Substitutions in a minibinder directed against a Yersiniaceae N-acetyltransferase

The target, an N-acetyltransferase from Yersiniaceae or possibly one domain of it, had the sequence: MSEAAVRVRRAQAEDYPQILALQHANVRDNLSPAERRQGFIVSALDNAQLTRINQALGVLVAVQDERVIGFVCLSPTHFTPRPPVVDTLLQVKNRHYFRNKPMSTQRLFLYGPVCVDHGWRGKGVLKQLYQGVQTFTRDRYDSGIAFIDNSNPHSLAAHVDGLGMTDIAGFTCNNRGYQMVAFAAG

The starting binder, 88 residues long, had the sequence: KKLTLPEIIKYIAFLISELFGDIKLSESELKKLMKAAKNGDKKKFKKIIKKIVIKQKGLSEDKKFSPDQIAAMDDLFEQVKEANKYLR

Predicted complex (target, then binder):
Amino acid sequence: MSEAAVRVRRAQAEDYPQILALQHANVRDNLSPAERRQGFIVSALDNAQLTRINQALGVLVAVQDERVIGFVCLSPTHFTPRPPVVDTLLQVKNRHYFRNKPMSTQRLFLYGPVCVDHGWRGKGVLKQLYQGVQTFTRDRYDSGIAFIDNSNPHSLAAHVDGLGMTDIAGFTCNNRGYQMVAFAAG
Amino acid sequence: KKLTLPEIIKYIAFLISELFGDIKLSESELKKLMKAAKNGDKKKFKKIIKKIVIKQKGLSEDKKFSPDQIAAMDDLFEQVKEANKYLR
Repeated sequence: MSEAAVRVRRAQAEDYPQILALQHANVRDNLSPAERRQGFIVSALDNAQLTRINQALGVLVAVQDERVIGFVCLSPTHFTPRPPVVDTLLQVKNRHYFRNKPMSTQRLFLYGPVCVDHGWRGKGVLKQLYQGVQTFTRDRYDSGIAFIDNSNPHSLAAHVDGLGMTDIAGFTCNNRGYQMVAFAAG
Repeated sequence: KKLTLPEIIKYIAFLISELFGDIKLSESELKKLMKAAKNGDKKKFKKIIKKIVIKQKGLSEDKKFSPDQIAAMDDLFEQVKEANKYLR
């Protein structure tokens, strides 16, 4: 039997059905309460959105034996249409520093959504995706930014405690609380 | 903290390249964009951007920019205004 390693690469169009299936299985409304405590996605992308994101900056996949077991979307900050929460994030970052420089003068990209197959959680897939993000972006960007819904503390812990991202600030948008996190591109 | 002119120019060049691809901008062109943004002159700012893109891409003088490109130029104007606050 093959002992295929997990590897990270840029998504291709033939990966999109698996990405959408993985995302669907991990949307909050499709998970048990126990599964939700392990993390979840608040909203889901469709095929057209995946195509536009991959064209604009990129979608990375974690694959094992040609099976997509995780993905992360990367977007330029000018990507449109932007949800109100992204507009708010971009306004809030104007008041903050990361690595001793104003965030408003850094070459930034948006990190997320990110999803890891439930059966593969705790096995280093998120870290491999993150390392792939850093390699993919280091020549063009200074830092990545993301927002994490306060209702998803597992995701916050995974990114801050697990990956070492910096928790910059909390903010609200449409009566929902979020944390802005940041990390170095390379 | 404040940034040097080369640092701000590098950042503005990055913002423009994200929208229009591999466009090389002179220091003079970037300074004109920064001045228009500092003065709040959005119309002049967009005119300069359009001229640069048309010239460097070899496009027709009557090139039509998409609504998404125009909206992105408005966003760029605001981002350059914000970055100018940090110039030494």

The site consisted largely of target loops, including P76 to R82 and the pair R140 and Y141, together with the partly helical stretch from K93 to L108. The binder faced it with helices 1 and 4 and a loop near its N-terminus. All structures and binding effects were computed, not measured, and may be mistaken. Each mutant was built from, and compared with, the best design so far, here called the incumbent.

F14M+E82T altered both helices. Binder F14, in helix 1, had rested against target R107 and Y141, and binder E82, in helix 4, against target N94. Predicted affinity fell sharply, and the mutant could not be placed reliably on the target. Losing a flat ring beside arginine and tyrosine was a plausible cause, although threonine, which suits helices poorly, may have contributed.

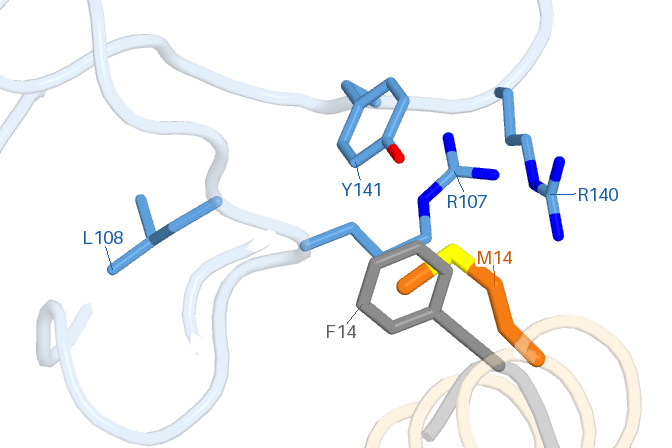
F14M (old side chain gray, new one orange) near target R107, R140 and Y141 (blue), with the mutant overlaid on the earlier pose. Only one of the repeated predictions is pictured each time, with dashes for its possible hydrogen bonds; some don't hold up in repeat predictions, and the text doesn't count them.

A83L enlarged a helix 4 residue that had only grazed target S104 and T105. Predicted affinity fell. No dependable binding mode emerged, and the simplest inference was that the space beside these residues could not hold a leucine.

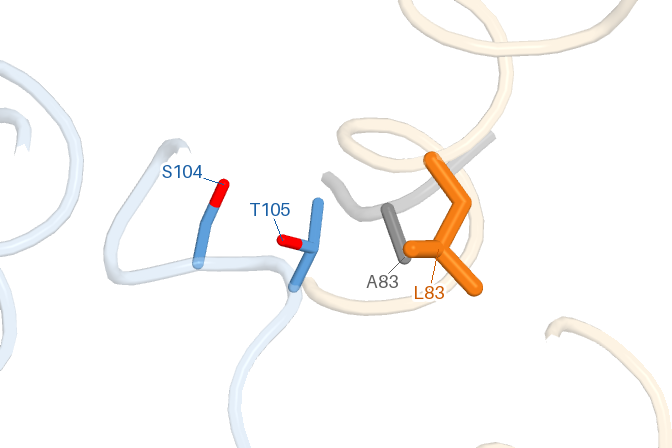
A83L beside target S104 and T105.

In F14I+Y86P, the binder gave up the ring next to target R107 and Y141 and the helix 4 ring that had lain on target P102 and T105. A large fall in predicted affinity followed, with the complex left uncertain. Proline breaks helical hydrogen bonding and isoleucine offers no aromatic face, so either could have been responsible.

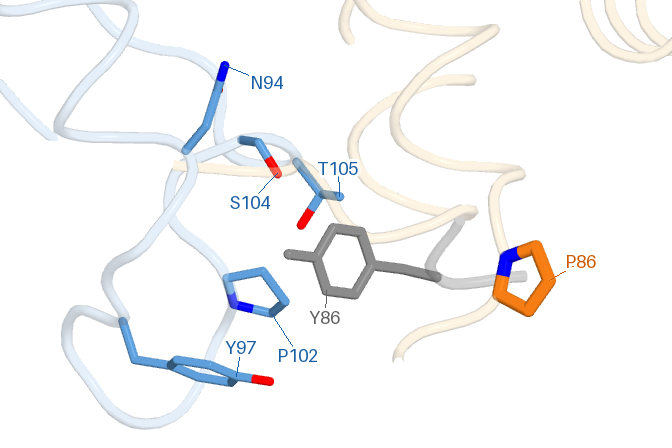
Y86P near target P102, S104 and T105, overlaid on the earlier pose.

E82Q removed the charge from the binder side chain lying against target N94. Predicted affinity was essentially unchanged, and the starting design remained the incumbent. Q82 kept the contact, while binder K1 gained a hydrogen bond to the backbone of target N100. The charge at 82 thus appeared dispensable when length and shape were preserved.

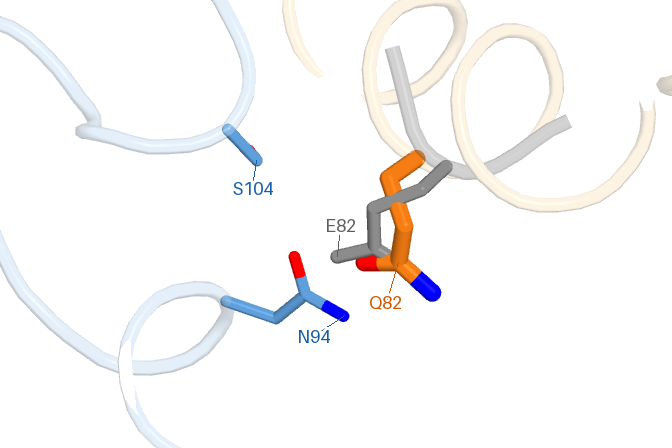
E82Q with target N94 and S104.

F14Y+D68G+D75Q added a hydroxyl to the ring beside target R107 and Y141 and replaced two helix 4 aspartates. D68 had brushed target T80, and D75 had formed a salt bridge with target R82. Predicted affinity dropped steeply, and no trustworthy arrangement was found. A crowded hydroxyl, a helix loosened by glycine and the missing salt bridge were all possible causes.

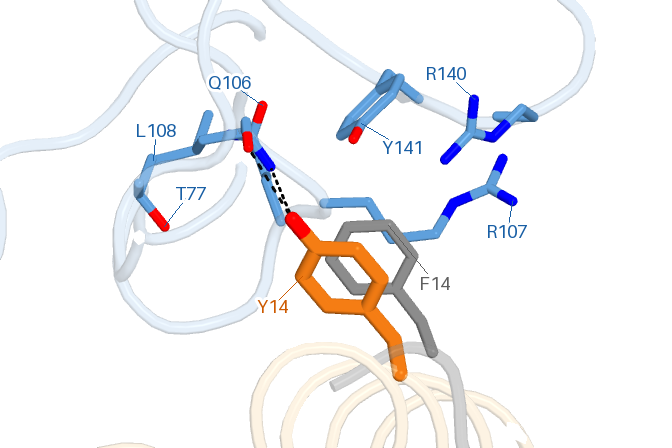
F14Y among target R107, L108, R140 and Y141.

E18Q changed a helix 1 glutamate that had made a salt bridge with target R140, lain against and hydrogen-bonded to Y141, and formed a backbone hydrogen bond with H78. The fall in predicted affinity was large, and the binder's position became uncertain. Glutamine is nearly the same size, so the carboxylate itself probably mattered, through its charge or its ability to accept hydrogen bonds.

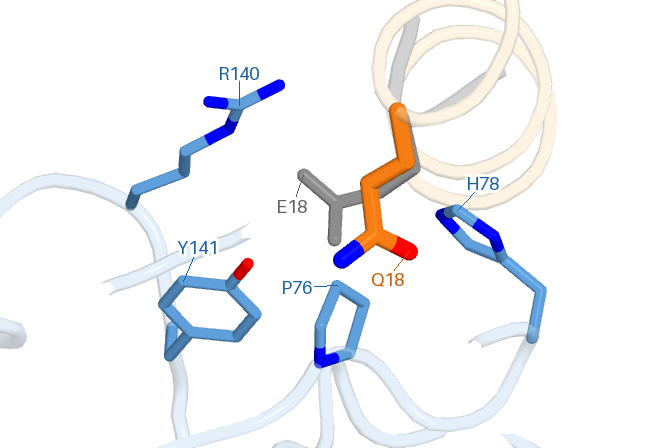
E18Q near target H78, R140 and Y141, overlaid on the earlier pose.

L76I moved the branch point of a helix 4 side chain that had no consistent contact with the target. Predicted affinity rose, and this mutant became the incumbent. I76 made no steady contact either, but binder E18 now met target P76 and binder A72 met H78, while binder Y11 lost its contact with R107. The benefit was presumably indirect, perhaps a small shift in how the helices sat.

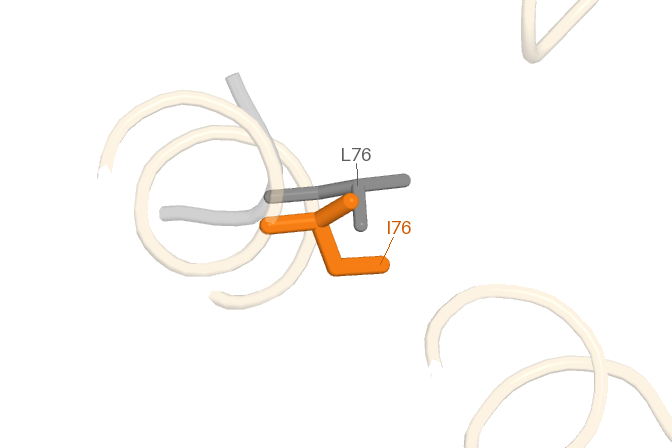
L76I, with no target residue close enough to be drawn.

L3K+D68T placed a charge on the binder loop residue that had leaned on target T105, and removed one from the residue at the fringe of target R52 and T80. Predicted affinity declined. K3 no longer held T105 and T68 stayed marginal, although binder D75 gained contact with H78. Losing the nonpolar contact, or an acid near R52, could have explained the result.

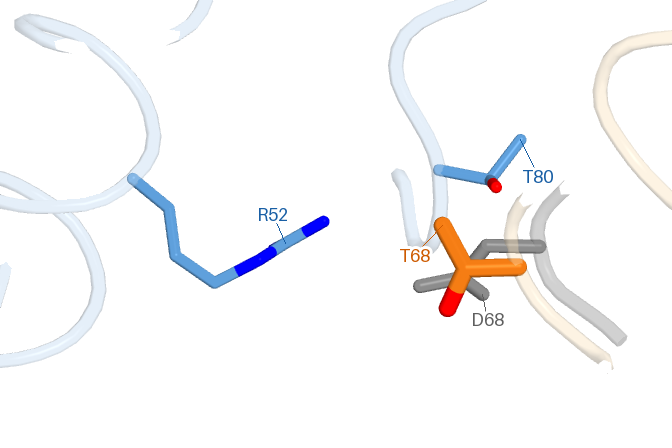
D68T near target R52 and T80.

Y11L+A72S+Q79N changed the helix 1 tyrosine that had hydrogen-bonded to the backbone of target S104 and touched T105 and Q106. In helix 4, A72 had rested on target H78, and Q79 had only skimmed T77 and S104. Predicted affinity rose, and all three substitutions were carried forward. L11 kept just the T105 contact, but S72 hydrogen-bonded to R82, and N79 hydrogen-bonded to K93 and lay against S104. Binder D68 and I76 also reached T80 and H78, respectively, while binder D75 came near the like charge of target D87. The short polar side chains may have suited the basic residues opposite, though no single substitution could be credited.

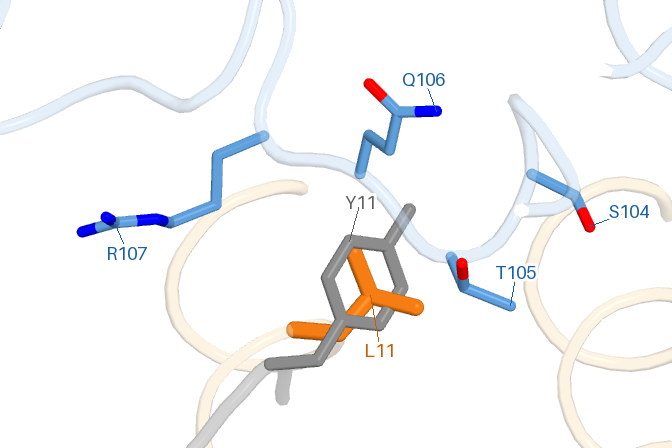
Y11L alongside target S104, T105, Q106 and R107.

S72A+I76Y removed the hydroxyl bonded to target R82 and put a large ring in place of the isoleucine against target H78. Predicted affinity fell a long way. Both new residues made only glancing contact with H78, and the bond from position 72 to R82 was gone. Alanine had served at 72 in earlier incumbents, which cast suspicion on the bulk of tyrosine without proving it responsible.

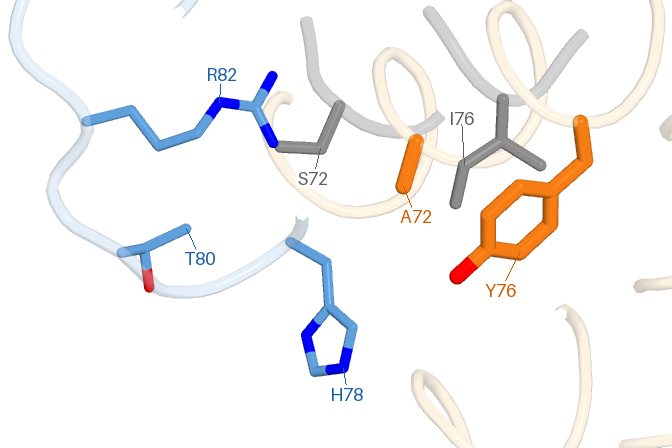
S72A+I76Y with target H78, T80 and R82.

L15T+E18S+D75Y replaced helix 1 residues that had grazed target H78 (L15) and lain against P76 (E18), along with the aspartate paired with R82 and close to D87. The result was a steep fall in predicted affinity, with no credible complex. Removal of the E18 carboxylate fitted the earlier E18Q result, but the other two substitutions may have added to the loss.

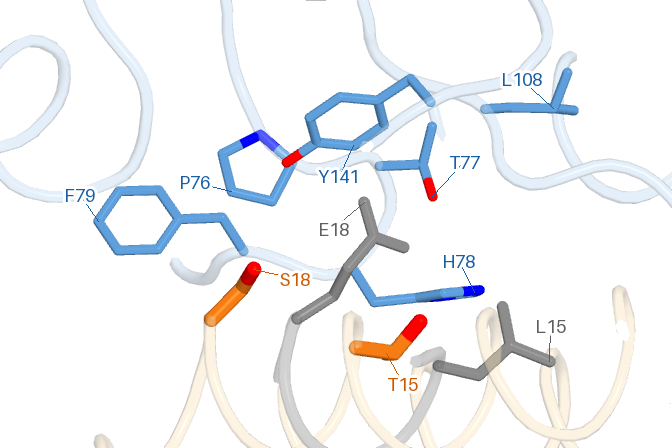
E18S and L15T near target P76, H78 and Y141, overlaid on the earlier pose.

D75A+A83V removed that same aspartate between target R82 and D87 and modestly enlarged the alanine at the edge of S104 and T105. Predicted affinity held about level, and the incumbent was retained. A75 lightly touched H78 and L90, and V83 settled against S104, which binder E82 ceased to contact. Relief from D87 may have offset the lost salt bridge, and valine seemed to fit where the longer leucine had not.

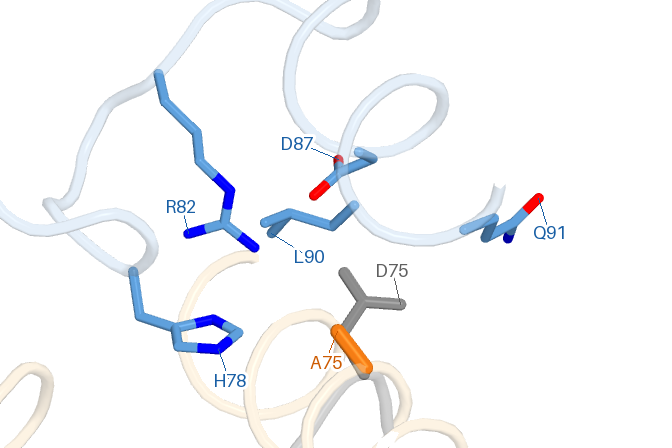
D75A near target H78, R82, D87 and L90.

S72T+E82D added a methyl group to the serine bonded to target R82 and shortened the glutamate lying against target N94 and S104. Predicted affinity fell markedly. T72 rested on H78 without the R82 bond, and D82 hydrogen-bonded to S104 but no longer reached N94. Contacts from binder I76 to H78 and binder E18 to P76 also disappeared, although E18 gained a backbone hydrogen bond with H78. Crowding at 72 or lost reach at 82 could each have unsettled the fit.

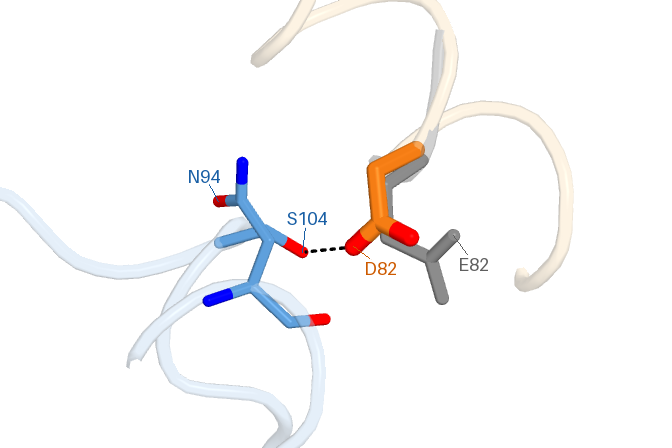
E82D with target N94 and S104.

L3F+D75S enlarged the loop residue on target T105 and exchanged the aspartate between R82 and D87 for a small neutral side chain. Predicted affinity rose, giving a new incumbent. F3 stayed on T105, while S75 lay against H78 and hydrogen-bonded to both H78 and R82. Binder D68 and S72 gained backbone-mediated bonds with T80 and H78, respectively, and binder L19 reached F79, though binder Y86 lost a bond to Y97. Serine plausibly engaged R82 without repelling D87, but its share could not be separated from that of F3.

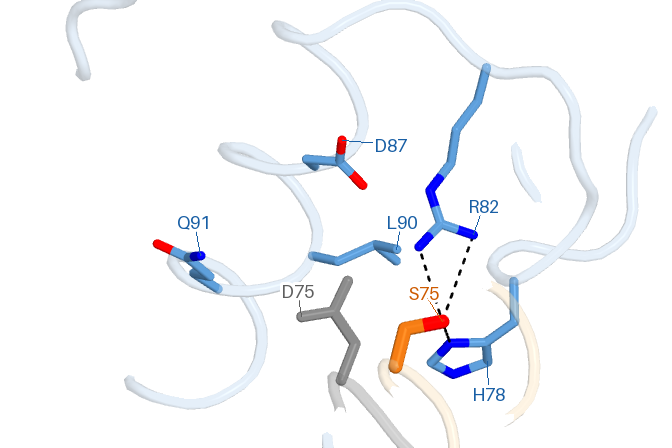
D75S near target H78, R82 and D87.

E82G+Y86L stripped away the side chain against target N94 and S104 and replaced the ring on P102 and T105. Predicted affinity dropped heavily, and the model gave no reliable placement. The end of helix 4 had probably lost contact surface, and glycine may also have destabilized it.

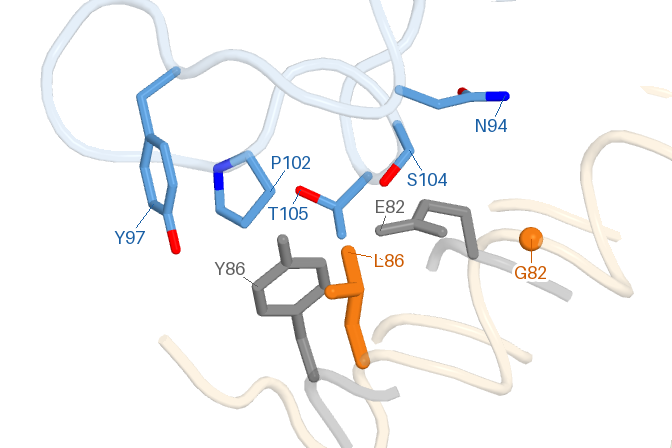
Y86L and E82G near target N94, P102, S104 and T105.

L15Y+Y86H introduced a ring where leucine had just reached target H78, and a smaller ring where tyrosine had covered P102 and T105. Predicted affinity increased, and both substitutions were kept. H86 preserved those contacts and added a hydrogen bond to S104, whereas Y15 only skirted T77, H78, S104 and Q106. Binder L11 gained R107, and E18 and S72 moved against H78, though the contacts of binder L19 with F79 and D68 with T80 loosened and S75 lost a bond to H78. The histidine's new bond offered one explanation, but tyrosine may have helped to reseat helix 1.

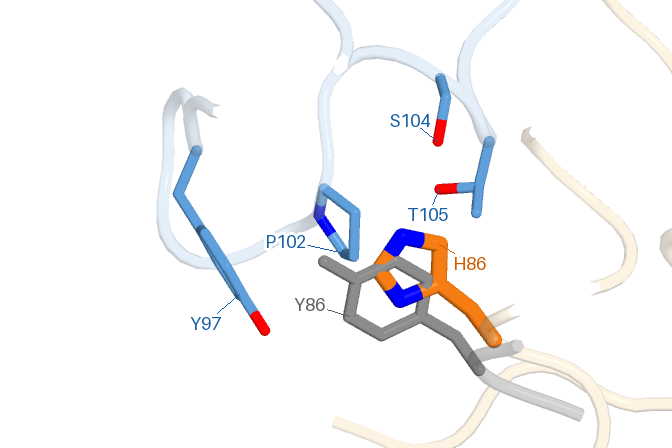
Y86H with target P102, S104 and T105.

L19E put an acid in place of the helix 1 leucine resting on target H78. Predicted affinity fell. E19 kept the contact and even hydrogen-bonded to H78, but binder S72 lost its packing there and binder N79 its bond to K93. The new bond apparently did not repay the cost of placing a charge where a nonpolar side chain had been.

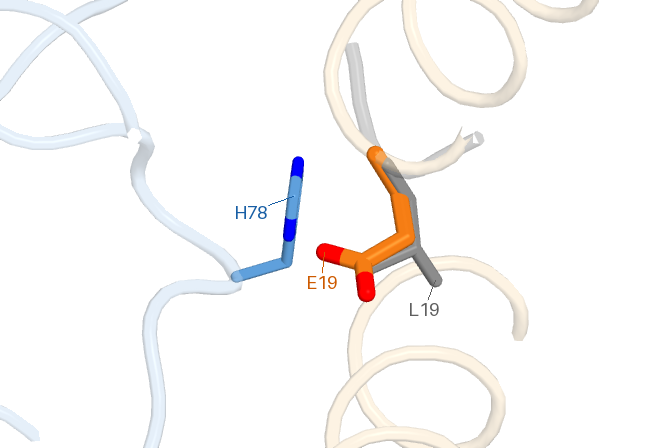
L19E beside target H78.

S17D+S75N changed a helix 1 serine at the margin of target R140 and the serine that touched H78 and bonded to R82. Predicted affinity scarcely moved, so the incumbent stood. D17 formed a salt bridge and a backbone hydrogen bond with R140, and N75 kept both contacts while adding a bond to the H78 backbone. Binder S72 traded a bond to T80 for one to H78, and binder N79 lost K93, so gains and losses may have cancelled.

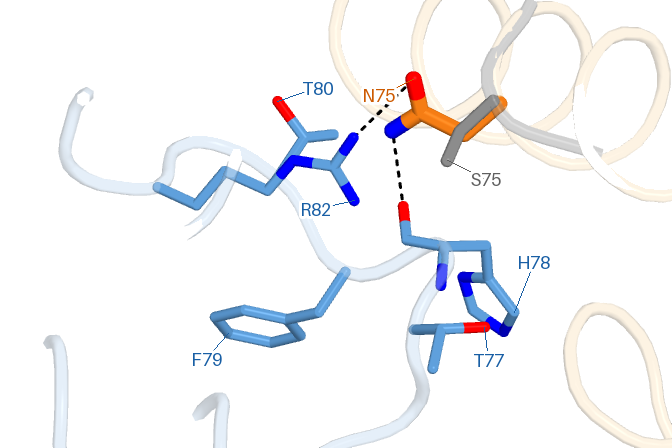
S75N among target T77, H78, T80 and R82.

The best design combined L3F+Y11L+L15Y+A72S+D75S+L76I+Q79N+Y86H. Its predicted affinity was far above that of the start, and its interface was modelled with confidence. Its sequence was: KKFTLPEIIKLIAFYISELFGDIKLSESELKKLMKAAKNGDKKKFKKIIKKIVIKQKGLSEDKKFSPDQIASMDSIFENVKEANKHLR

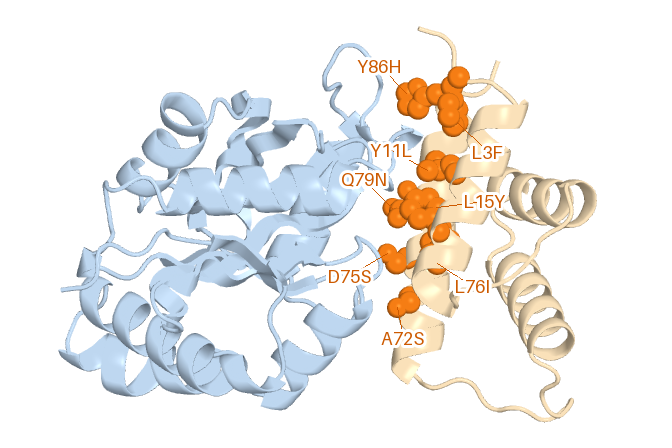
The final complex, with the target pale blue, the binder pale orange and side chains that differ from the start as orange spheres.

Taken together, the predictions favored a binder that surrounded target H78 and the neighboring loop. On helix 1, they favored glutamate at 18, against P76, H78 and Y141, and nonpolar leucine at 19. Phenylalanine at 14 covered R107, R140 and Y141, although its replacements were only tested alongside other substitutions. Hydrophobic residues at 3 and 11 lay on T105.

On helix 4, the predictions favored isoleucine at 76 and, on evidence from combined substitutions, short neutral polar residues at 72, 75 and 79, which hydrogen-bonded to target T77, H78, T80, R82 and K93. Aspartate at 68 paired with R52, glutamate or glutamine at 82 reached N94, and histidine at 86 covered P102 and T105 while bonding to S104. The clearest changes to avoid were neutralizing binder E18, putting an acid at 19 and placing leucine at 83. Less certainly, the predictions also disfavored bulk at 72, 75 or 76, a shorter residue at 82, loss of the ring at 86, and glycine or proline in helix 4.